Client: The target is probable small nuclear ribonucleoprotein G from Arabidopsis thaliana: MSRSGQPPDLKKYMDKKLQIKLNANRMVTGTLRGFDQFMNLVVDNTVEVNGNDKTDIGMVVIRGNSIVTVEALEPVGRSS

The starting nanobody, numbered sequentially rather than by an antibody scheme, is: QVQLQESGGGLVQPGGSLRLSCAASGFTIRDYIVGWFRQAPGKEREFVAASTVRSGLTNYADSVKGRFTISTDNAKNTVYLQMNSLNSGDTAVYYCAAISEEDADIIRESDFKYWGQGTQVTVSS

The predicted pose of the binder on its target:
């Protein structure tokens, strides 16, 4: 049973590979290199995923207002 | 007219330092993402550093991390690139570029809209 609405602790995700779902059903994966209070993200080694098509787009900034979910693809620290 | 003007380039010996400036006119850099890029002769332009000016979110290419620092003076509408411990691999024309935070959801090098003319940095032994 997955859960809704729980914001991720982005400090725990630093330097981890993430899956980031954006609005309009877009998705990218990449390594988190930074974030701010608006959830704008700096992501490196970024791959834009469209079905079976994957496109390397390098280092990007992702606007926080476009993010639907952020999931770690590696083990991260969990809340207490 | 929206314009970016780089300055501060020059000839420097290995191990030396330079500070590049990117002065903006026609827009307020606080609402923009400002990036630094460089292009050496015969090579493709590559990312160096970027900042979301309003929030101060920065990132650096691995090749410059720990040696280069991006910073901002909002009162002067100017972004700086402090370059330390320079080596011959840093020889290039350096460009600043900007895009409004509102113009894209995913911002990559190809999305930067405004570009300066470039300033030459030459590291010679």
């Amino acid at each position: 049973m997955s859960r809704s609405g729980q914001p991720p602790d982005l400090k725990k995700y630093m330097d981890k590979k993430l899956q980031i779902k954006l609005n309009a059903n877009r998705m990218v994966t990449g390594t988190l290199r930074g974030f701010d209070q608006f959830m704008n993200l700096v992501v490196d080694n970024t791959v834009e995923v469209n079905g079976n098509d994957k496109t390397d787009i390098g280092m990007v900034v992702i606007r926080g207002n476009s993010i639907v979910t952020v999931e770690a693809l590696e083990p991260v620290g969990r809340s207490s | 007219q929206v314009q970016l003007q780089e300055s501060g380039g020059g000839l420097v010996q290995p191990g030396g330092s330079l500070r590049l400036s990117c002065a903006a006119s026609g827009f307020t850099i606080r609402d923009y993402i400002v990036g630094w890029f460089r292009q050496a002769p015969g090579k493709e332009r590559e990312f160096v550093a970027a900042s979301t000016v309003r929030s101060g979110l920065t990132n650096y290419a691995d090749s410059v991390k720990g040696r280069f620092t991006i910073s901002t003076d909002n009162a002067k509408n100017t972004v700086y690139l402090q370059m330390n411990s320079l080596n011959s691999g840093d020889t290039a024309v350096y460009y600043c570029a900007a895009i409004s935070e509102e113009d894209a959801d995913i911002i990559r090098e190809s999305d930067f809209k405004y570009w300066g003319q470039g300033t030459q940095v030459t590291v010679s032994s």

Consultant: Every structure and binding outcome here comes from computation rather than experiment.

Client: Rank the binder's Leu57Pro mutant against the starting design. Which binds more strongly?

Consultant: The starting design, by a wide predicted margin. Leu57 in CDR2 rests against target Gly34, Phe35, Asp36, Asn40, Leu41 and Val42. With proline, no reliable binding arrangement emerges. Its ring probably covers less of that patch and constrains the backbone.

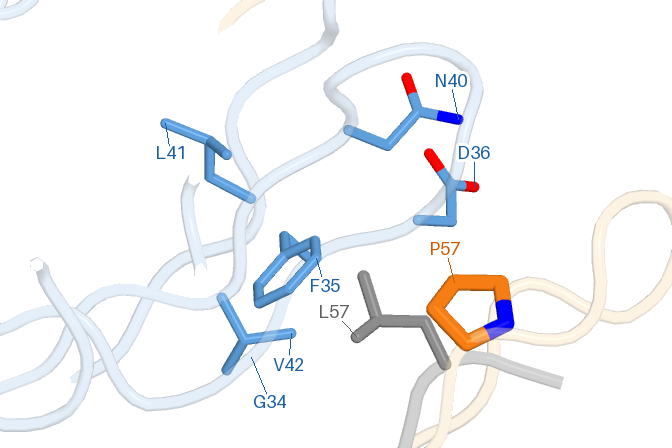
Leu57Pro, with the old side chain gray, the new one orange, and target residues including Phe35, Leu41 and Val42 blue. Dashes in these pictures mark polar contacts in a single prediction; the text goes by what most predictions agree on, which may be fewer bonds.

Client: Would Asp105Asn be a stronger or a weaker candidate?

Consultant: Much weaker, the prediction says. Asp105 in CDR3 forms a salt bridge with target Arg26, a hydrogen bond to Ser66 and a backbone-to-backbone hydrogen bond with Arg63. The mutant cannot be placed with confidence. Asparagine is similar in size but neutral, which suggests that the charge matters.

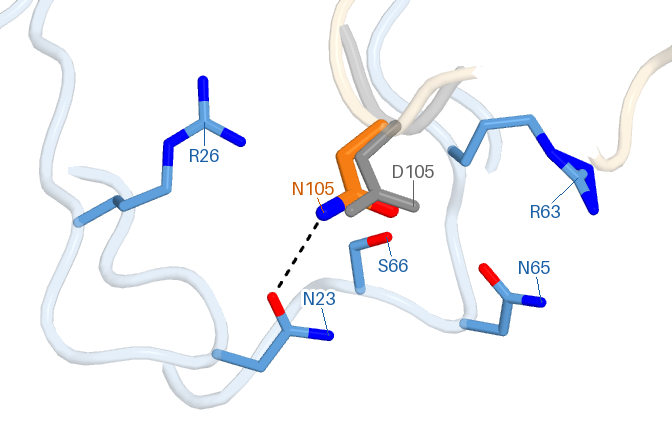
Asp105Asn beside target Arg26, Arg63 and Ser66.

Client: Is the nanobody a worse binder after Ala104Val?

Consultant: Yes, it is predicted to bind worse. Alanine and valine at this CDR3 position both only graze target Arg63, so the contacts don't explain the drop.

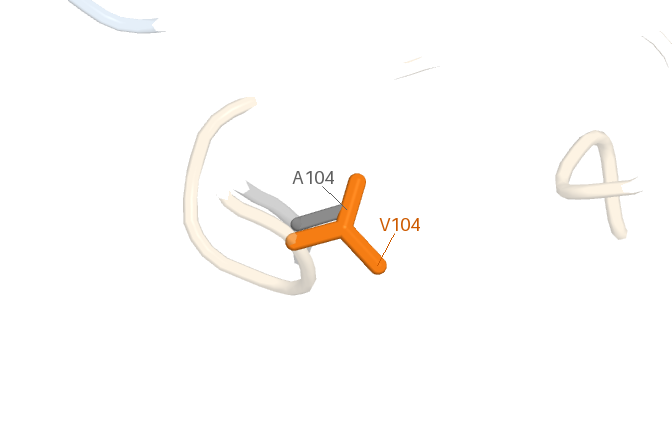
Ala104Val, with no target residue near enough to draw.

Client: Do Thr52Ile, Leu57Tyr, Asp105Gly and Arg108Gly together weaken the binder?

Consultant: Yes, modelled binding is far weaker, with no dependable fit. In CDR2, Thr52 only brushes target Asp36 and Val61, while the well-packed Leu57 gives way to a bulkier ring. In CDR3, the glycines remove the side chains that pair with target Arg26 and lean on Ile57. No one change can be singled out.

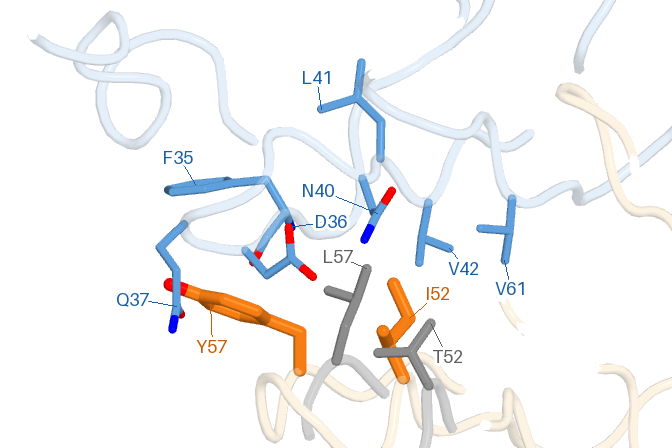
Leu57Tyr and Thr52Ile near target Asp36, Asn40, Val42 and Val61.

Client: Which binds more strongly, Ser55Trp or the working design?

Consultant: The working design, still the original, is predicted to be far stronger. Ser55 in CDR2 hydrogen-bonds to target Asp36 and nestles against it and Phe38. The mutant has no convincing placement, plausibly because tryptophan lacks the hydroxyl and needs much more room.

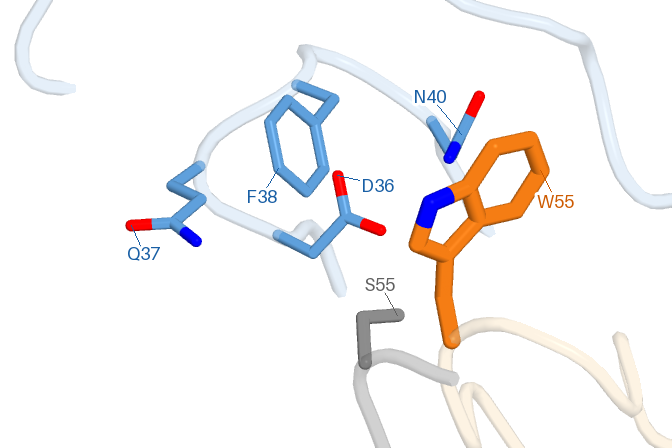
Ser55Trp beside target Asp36 and Phe38.

Client: Would Ile107Met make a stronger or a weaker candidate?

Consultant: A far weaker one, as computed. Ile107 in CDR3 shares a backbone hydrogen bond with target Val61 and lies against Arg63. Methionine leaves the binding arrangement uncertain. It has the same backbone groups, so isoleucine's branched shape may help hold the loop extended for pairing.

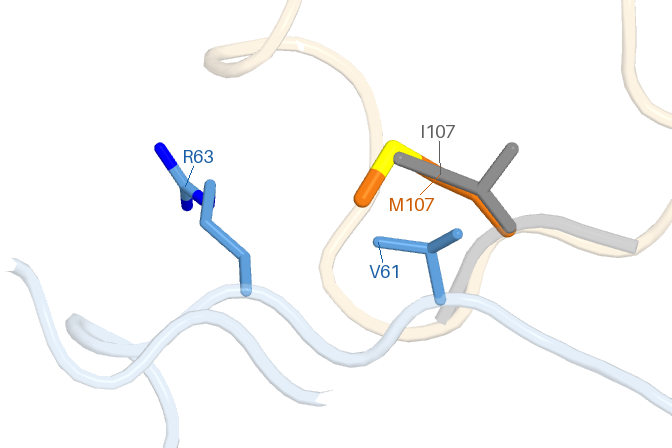
Ile107Met beside target Val61 and Arg63.

Client: Is binding worse after Arg54Lys, Asp105Leu, Ile107Glu and Arg108Lys?

Consultant: Yes, it is expected to be much worse, and no trustworthy complex emerges. The lysines preserve the charges of Arg54, which has no steady contact from CDR2, and Arg108, which touches target Ile57. Losing the acid facing target Arg26 and adding one by the nonpolar Val61 seem likelier causes, though neither is isolated.

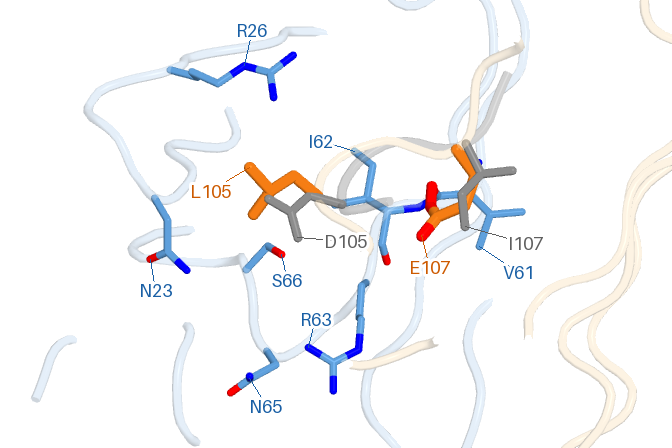
Asp105Leu and Ile107Glu near target Arg26, Val61, Arg63 and Ser66.

Client: Does Ala104Lys make it a weaker binder?

Consultant: No, a far stronger one in the prediction. Lysine, like alanine, only skims target Arg63. Elsewhere, a close approach between two negative charges, binder framework Asp62 and target Asp44, disappears. That might help, but the local contacts don't explain so large a gain. Lys104 joins the working design.

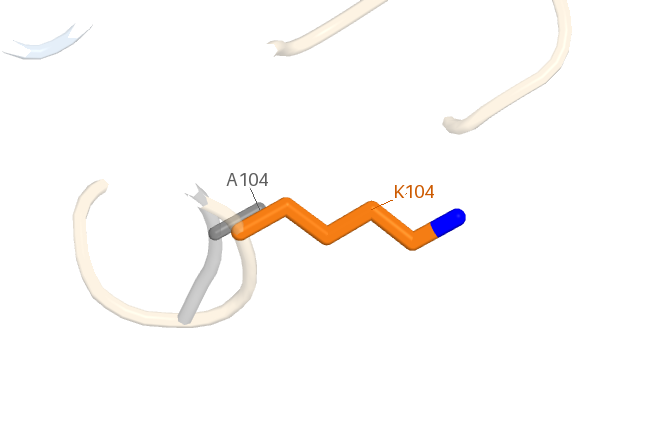
Ala104Lys, with no target residue within drawing range.

Client: How does Ile107Phe rank against the working design?

Consultant: The working design is predicted to bind more strongly. Phenylalanine keeps the backbone bond to target Val61 and adds packing against Val61 and Arg63, but binder Glu101 loses its salt bridge to that arginine. Like methionine, the ring may suit the loop's shape less well than isoleucine.

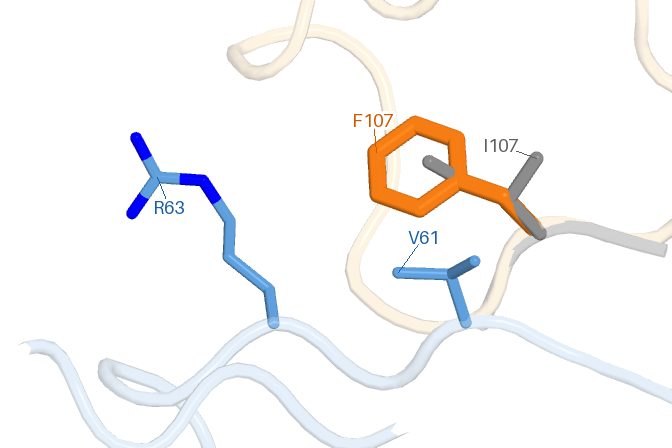
Ile107Phe next to target Val61 and Arg63.

Client: Would Glu101Asp be a stronger or a weaker candidate?

Consultant: Weaker, it seems from the modelling. Glu101 in CDR3 meets target Arg63 through packing, a salt bridge and a hydrogen bond involving the backbone. Aspartate keeps the packing and salt bridge but loses the hydrogen bond, perhaps because it is shorter.

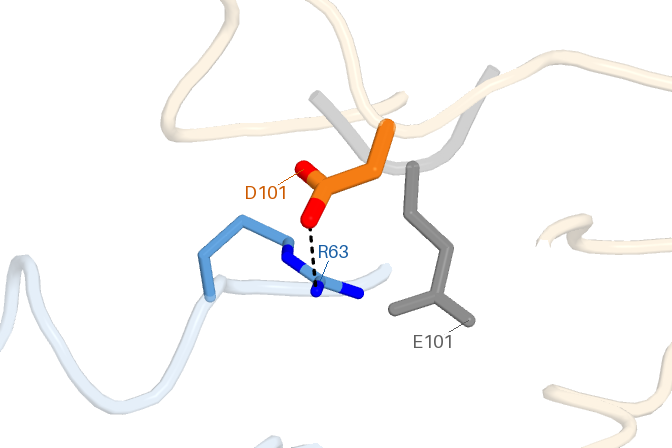
Glu101Asp beside target Arg63.

Client: Is the nanobody a worse binder after Glu101Leu?

Consultant: No, it is predicted to bind better. Leucine gives up glutamate's bonds and only lightly touches target Asn40, Val61 and Arg63. However, binder Asp105 gains a salt bridge to Arg63, and binder Arg54 settles against target Phe38. The benefit may therefore be indirect, with one acid taking over another's partner. Leu101 is carried forward.

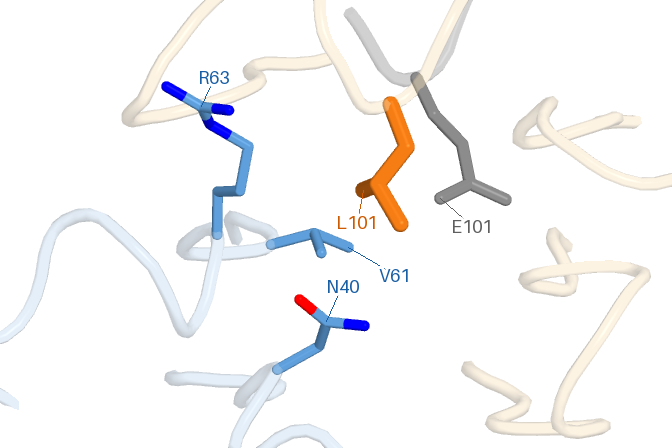
Glu101Leu near target Asn40, Val61 and Arg63.

Client: Does Thr52Ile alone weaken binding?

Consultant: No, computed binding is essentially unchanged. Threonine scarcely reaches target Asp36, whereas isoleucine presses against Asn40. Meanwhile binder Leu57 loses its packing with target Asn40 and Leu41, so gain and loss may cancel. Thr52 stays.

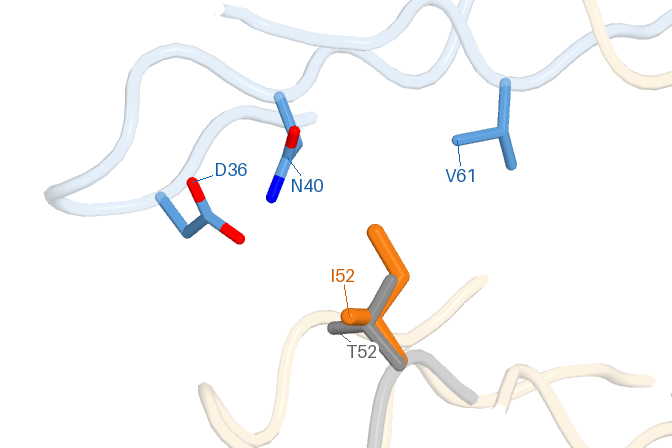
Thr52Ile near target Asp36, Asn40 and Val61.

Client: Rank the mutant combining Leu57Ser, Leu101Gly, Asp105Tyr and Ile106Thr against the working design.

Consultant: The working design is far ahead in predicted binding, and the mutant finds no reliable position. Both leucines shrink, tyrosine cannot form salt bridges with target Arg26 and Arg63, and CDR3's Ile106, which sits against target Leu22 and Val60, turns polar. Any of these losses could contribute.

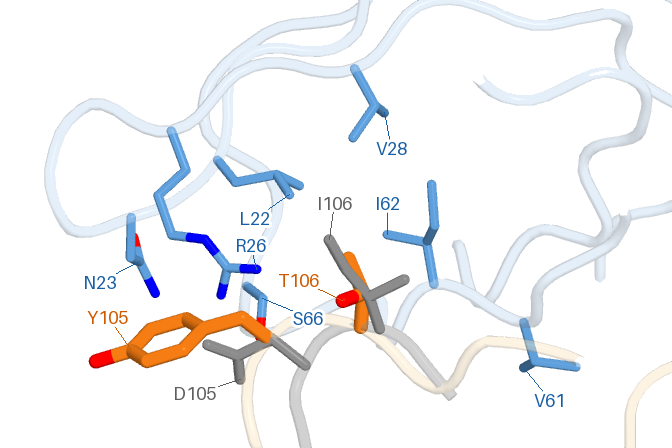
Asp105Tyr and Ile106Thr near target Leu22, Arg26 and Ser66.

Client: Would Ser55Thr, Leu101Met, Ile106Gly and Ile107Asp give a stronger or a weaker candidate?

Consultant: Much weaker, by prediction, with no credible bound arrangement. Glycine removes the side chain facing target Leu22 and Val60, and aspartate brings a charge toward Val61. Threonine might crowd target Asp36 and Phe38, while methionine replaces a leucine with little contact. Their effects can't be separated.

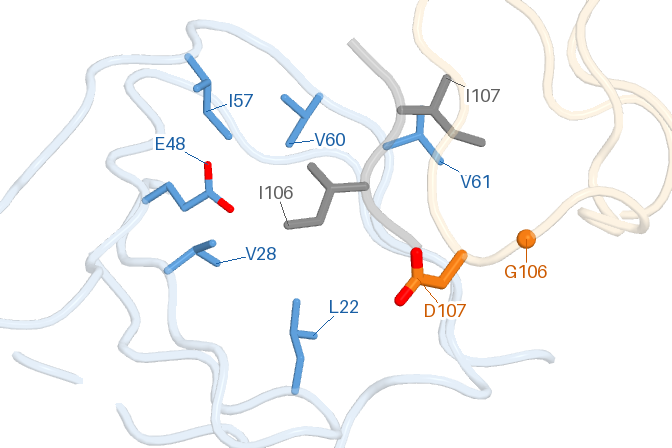
Ile107Asp and Ile106Gly, laid onto the earlier design's pose, near target Leu22, Val60 and Val61.

Client: Is binding worse after Glu109Asn?

Consultant: No, it is modelled as about the same. Glu109 in CDR3 has no lasting target contact, and asparagine only grazes target Met59, so this charge appears dispensable. The working design stays as it is.

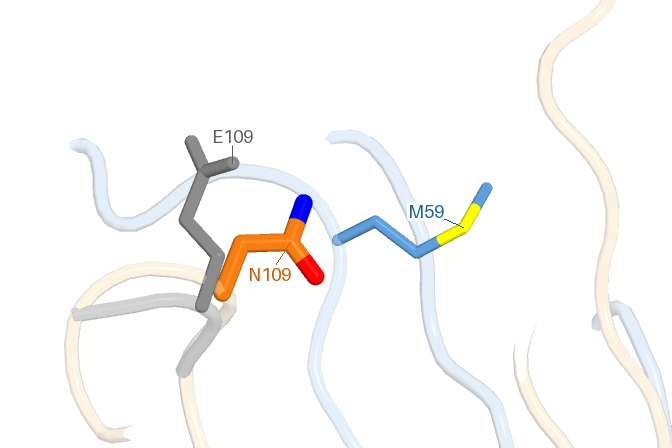
Glu109Asn beside target Met59.

Client: Does Asp103Glu make it a weaker binder?

Consultant: No, expected binding is about level. Neither acid at this CDR3 position engages the target steadily, so the extra length presumably has little to act on. Asp103 stays.

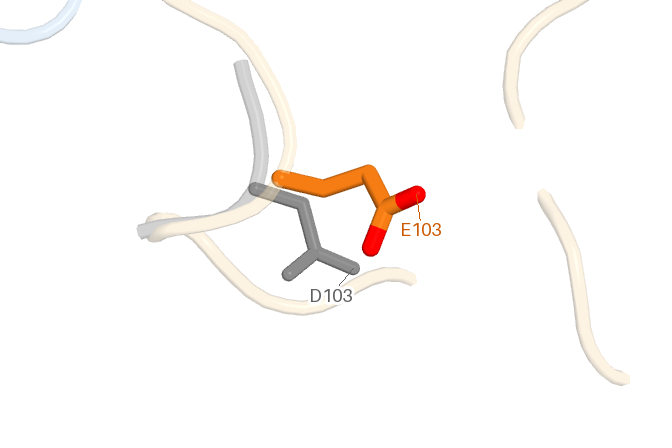
Asp103Glu, with no target residue close enough to show.

Client: Which binds more strongly, the working design or a mutant with Ile33Val, Asn59Met, Ser100Arg and Glu109Asn?

Consultant: The mutant appears stronger in the prediction. The binder's new Met59 in CDR2 keeps asparagine's contacts with target Val42 and Met59 and also reaches Val61, which CDR1 residue 33 lets go on becoming valine. In CDR3, neither serine nor arginine at 100 makes steady contact, and Asn109 just brushes target Met59. Methionine plausibly suits that nonpolar patch, but the gain belongs to the group, and all four changes enter the working design.

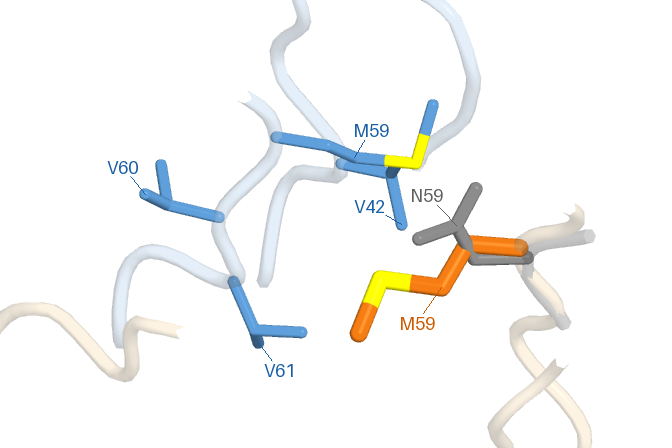
Binder Asn59Met among target Val42, Met59, Val60 and Val61.

Client: Would Arg108Lys be a stronger or a weaker candidate?

Consultant: Neither; the predictions look equivalent. Arg108 now forms a salt bridge with target Glu48 and lies along Ile57 and Val60. Lysine retains only the Ile57 contact, suggesting that the others add little. Arg108 remains.

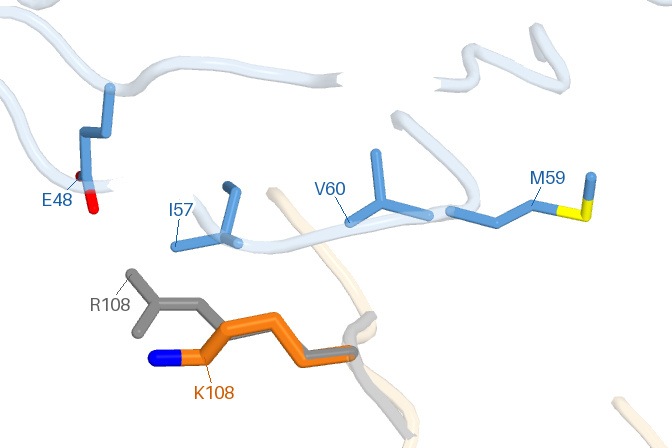
Arg108Lys near target Glu48, Ile57 and Val60.

Client: Is the nanobody a worse binder after Thr58Leu, Leu101Tyr, Glu102Tyr and Asp105Leu?

Consultant: Yes, it is predicted to be far worse. Residue 58 in CDR2 still hardly touches target Val42. In CDR3, glancing contacts become a hydrogen bond from Tyr101 to target Asn40 and packing of Tyr102 against target Arg63. Leu105 keeps the backbone bond and still touches target Ser66, but loses the hydrogen bond to it and the salt bridges to Arg26 and Arg63. Binder Arg54 also leaves target Phe38, and binder Leu57 leaves target Asp36. The losses apparently outweigh the gains, and none of these changes is kept.

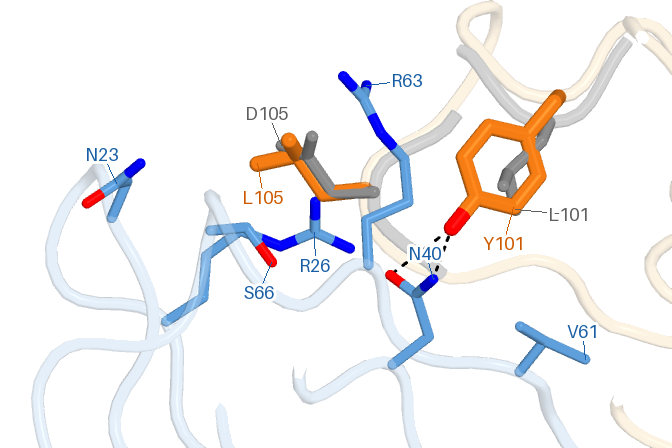
Asp105Leu and Leu101Tyr near target Arg26, Asn40, Arg63 and Ser66.

Client: Which design is best overall?

Consultant: The one carrying Ile33Val, Asn59Met, Ser100Arg, Glu101Leu, Ala104Lys and Glu109Asn. It is predicted to bind far better than the start, with a confidently modelled interface, although framework Asp62 and Lys65 sit near like charges on target Asp44 and Arg33, respectively.

Its sequence is: QVQLQESGGGLVQPGGSLRLSCAASGFTIRDYVVGWFRQAPGKEREFVAASTVRSGLTMYADSVKGRFTISTDNAKNTVYLQMNSLNSGDTAVYYCAAIRLEDKDIIRNSDFKYWGQGTQVTVSS

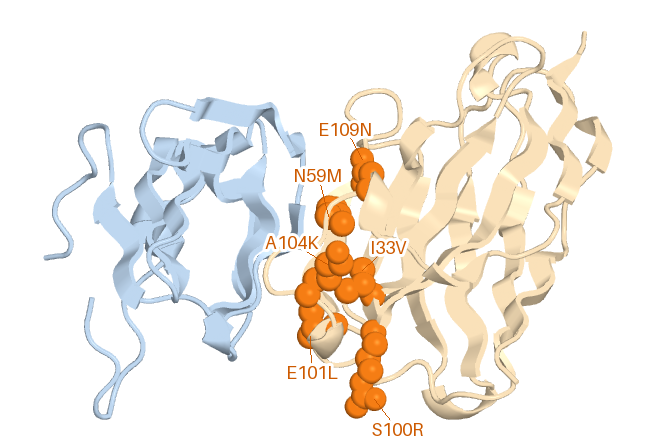
The whole final complex, with the target pale blue, the binder pale orange and side chains that differ from the start as orange spheres.

Client: What does this target want from a binder?

Consultant: The predictions favor a CDR3 whose backbone pairs with target Val61 and Arg63. That loop does best with aspartate at 105 facing target Arg26, Arg63 and Ser66, and with branched isoleucine at 107. Nonpolar Ile106 covers target Leu22 and Val60, though it is only ever changed alongside other residues. Leucine at 101 and lysine at 104 are favored despite little direct contact, and either arginine or lysine serves at 108.

In CDR2, they favor a small hydrogen-bonding serine at 55 by target Asp36, and leucine at 57 across the patch around target Phe35 and Val42. Methionine at 59 fits nearby, with support only as part of a group.

They argue against removing the charge at binder position 105, proline at 57, tryptophan at 55, aspartate at 101, valine at 104, and methionine or phenylalanine at 107. Combinations that replace the central contact residues are consistently predicted to bind far worse, even when new contacts form.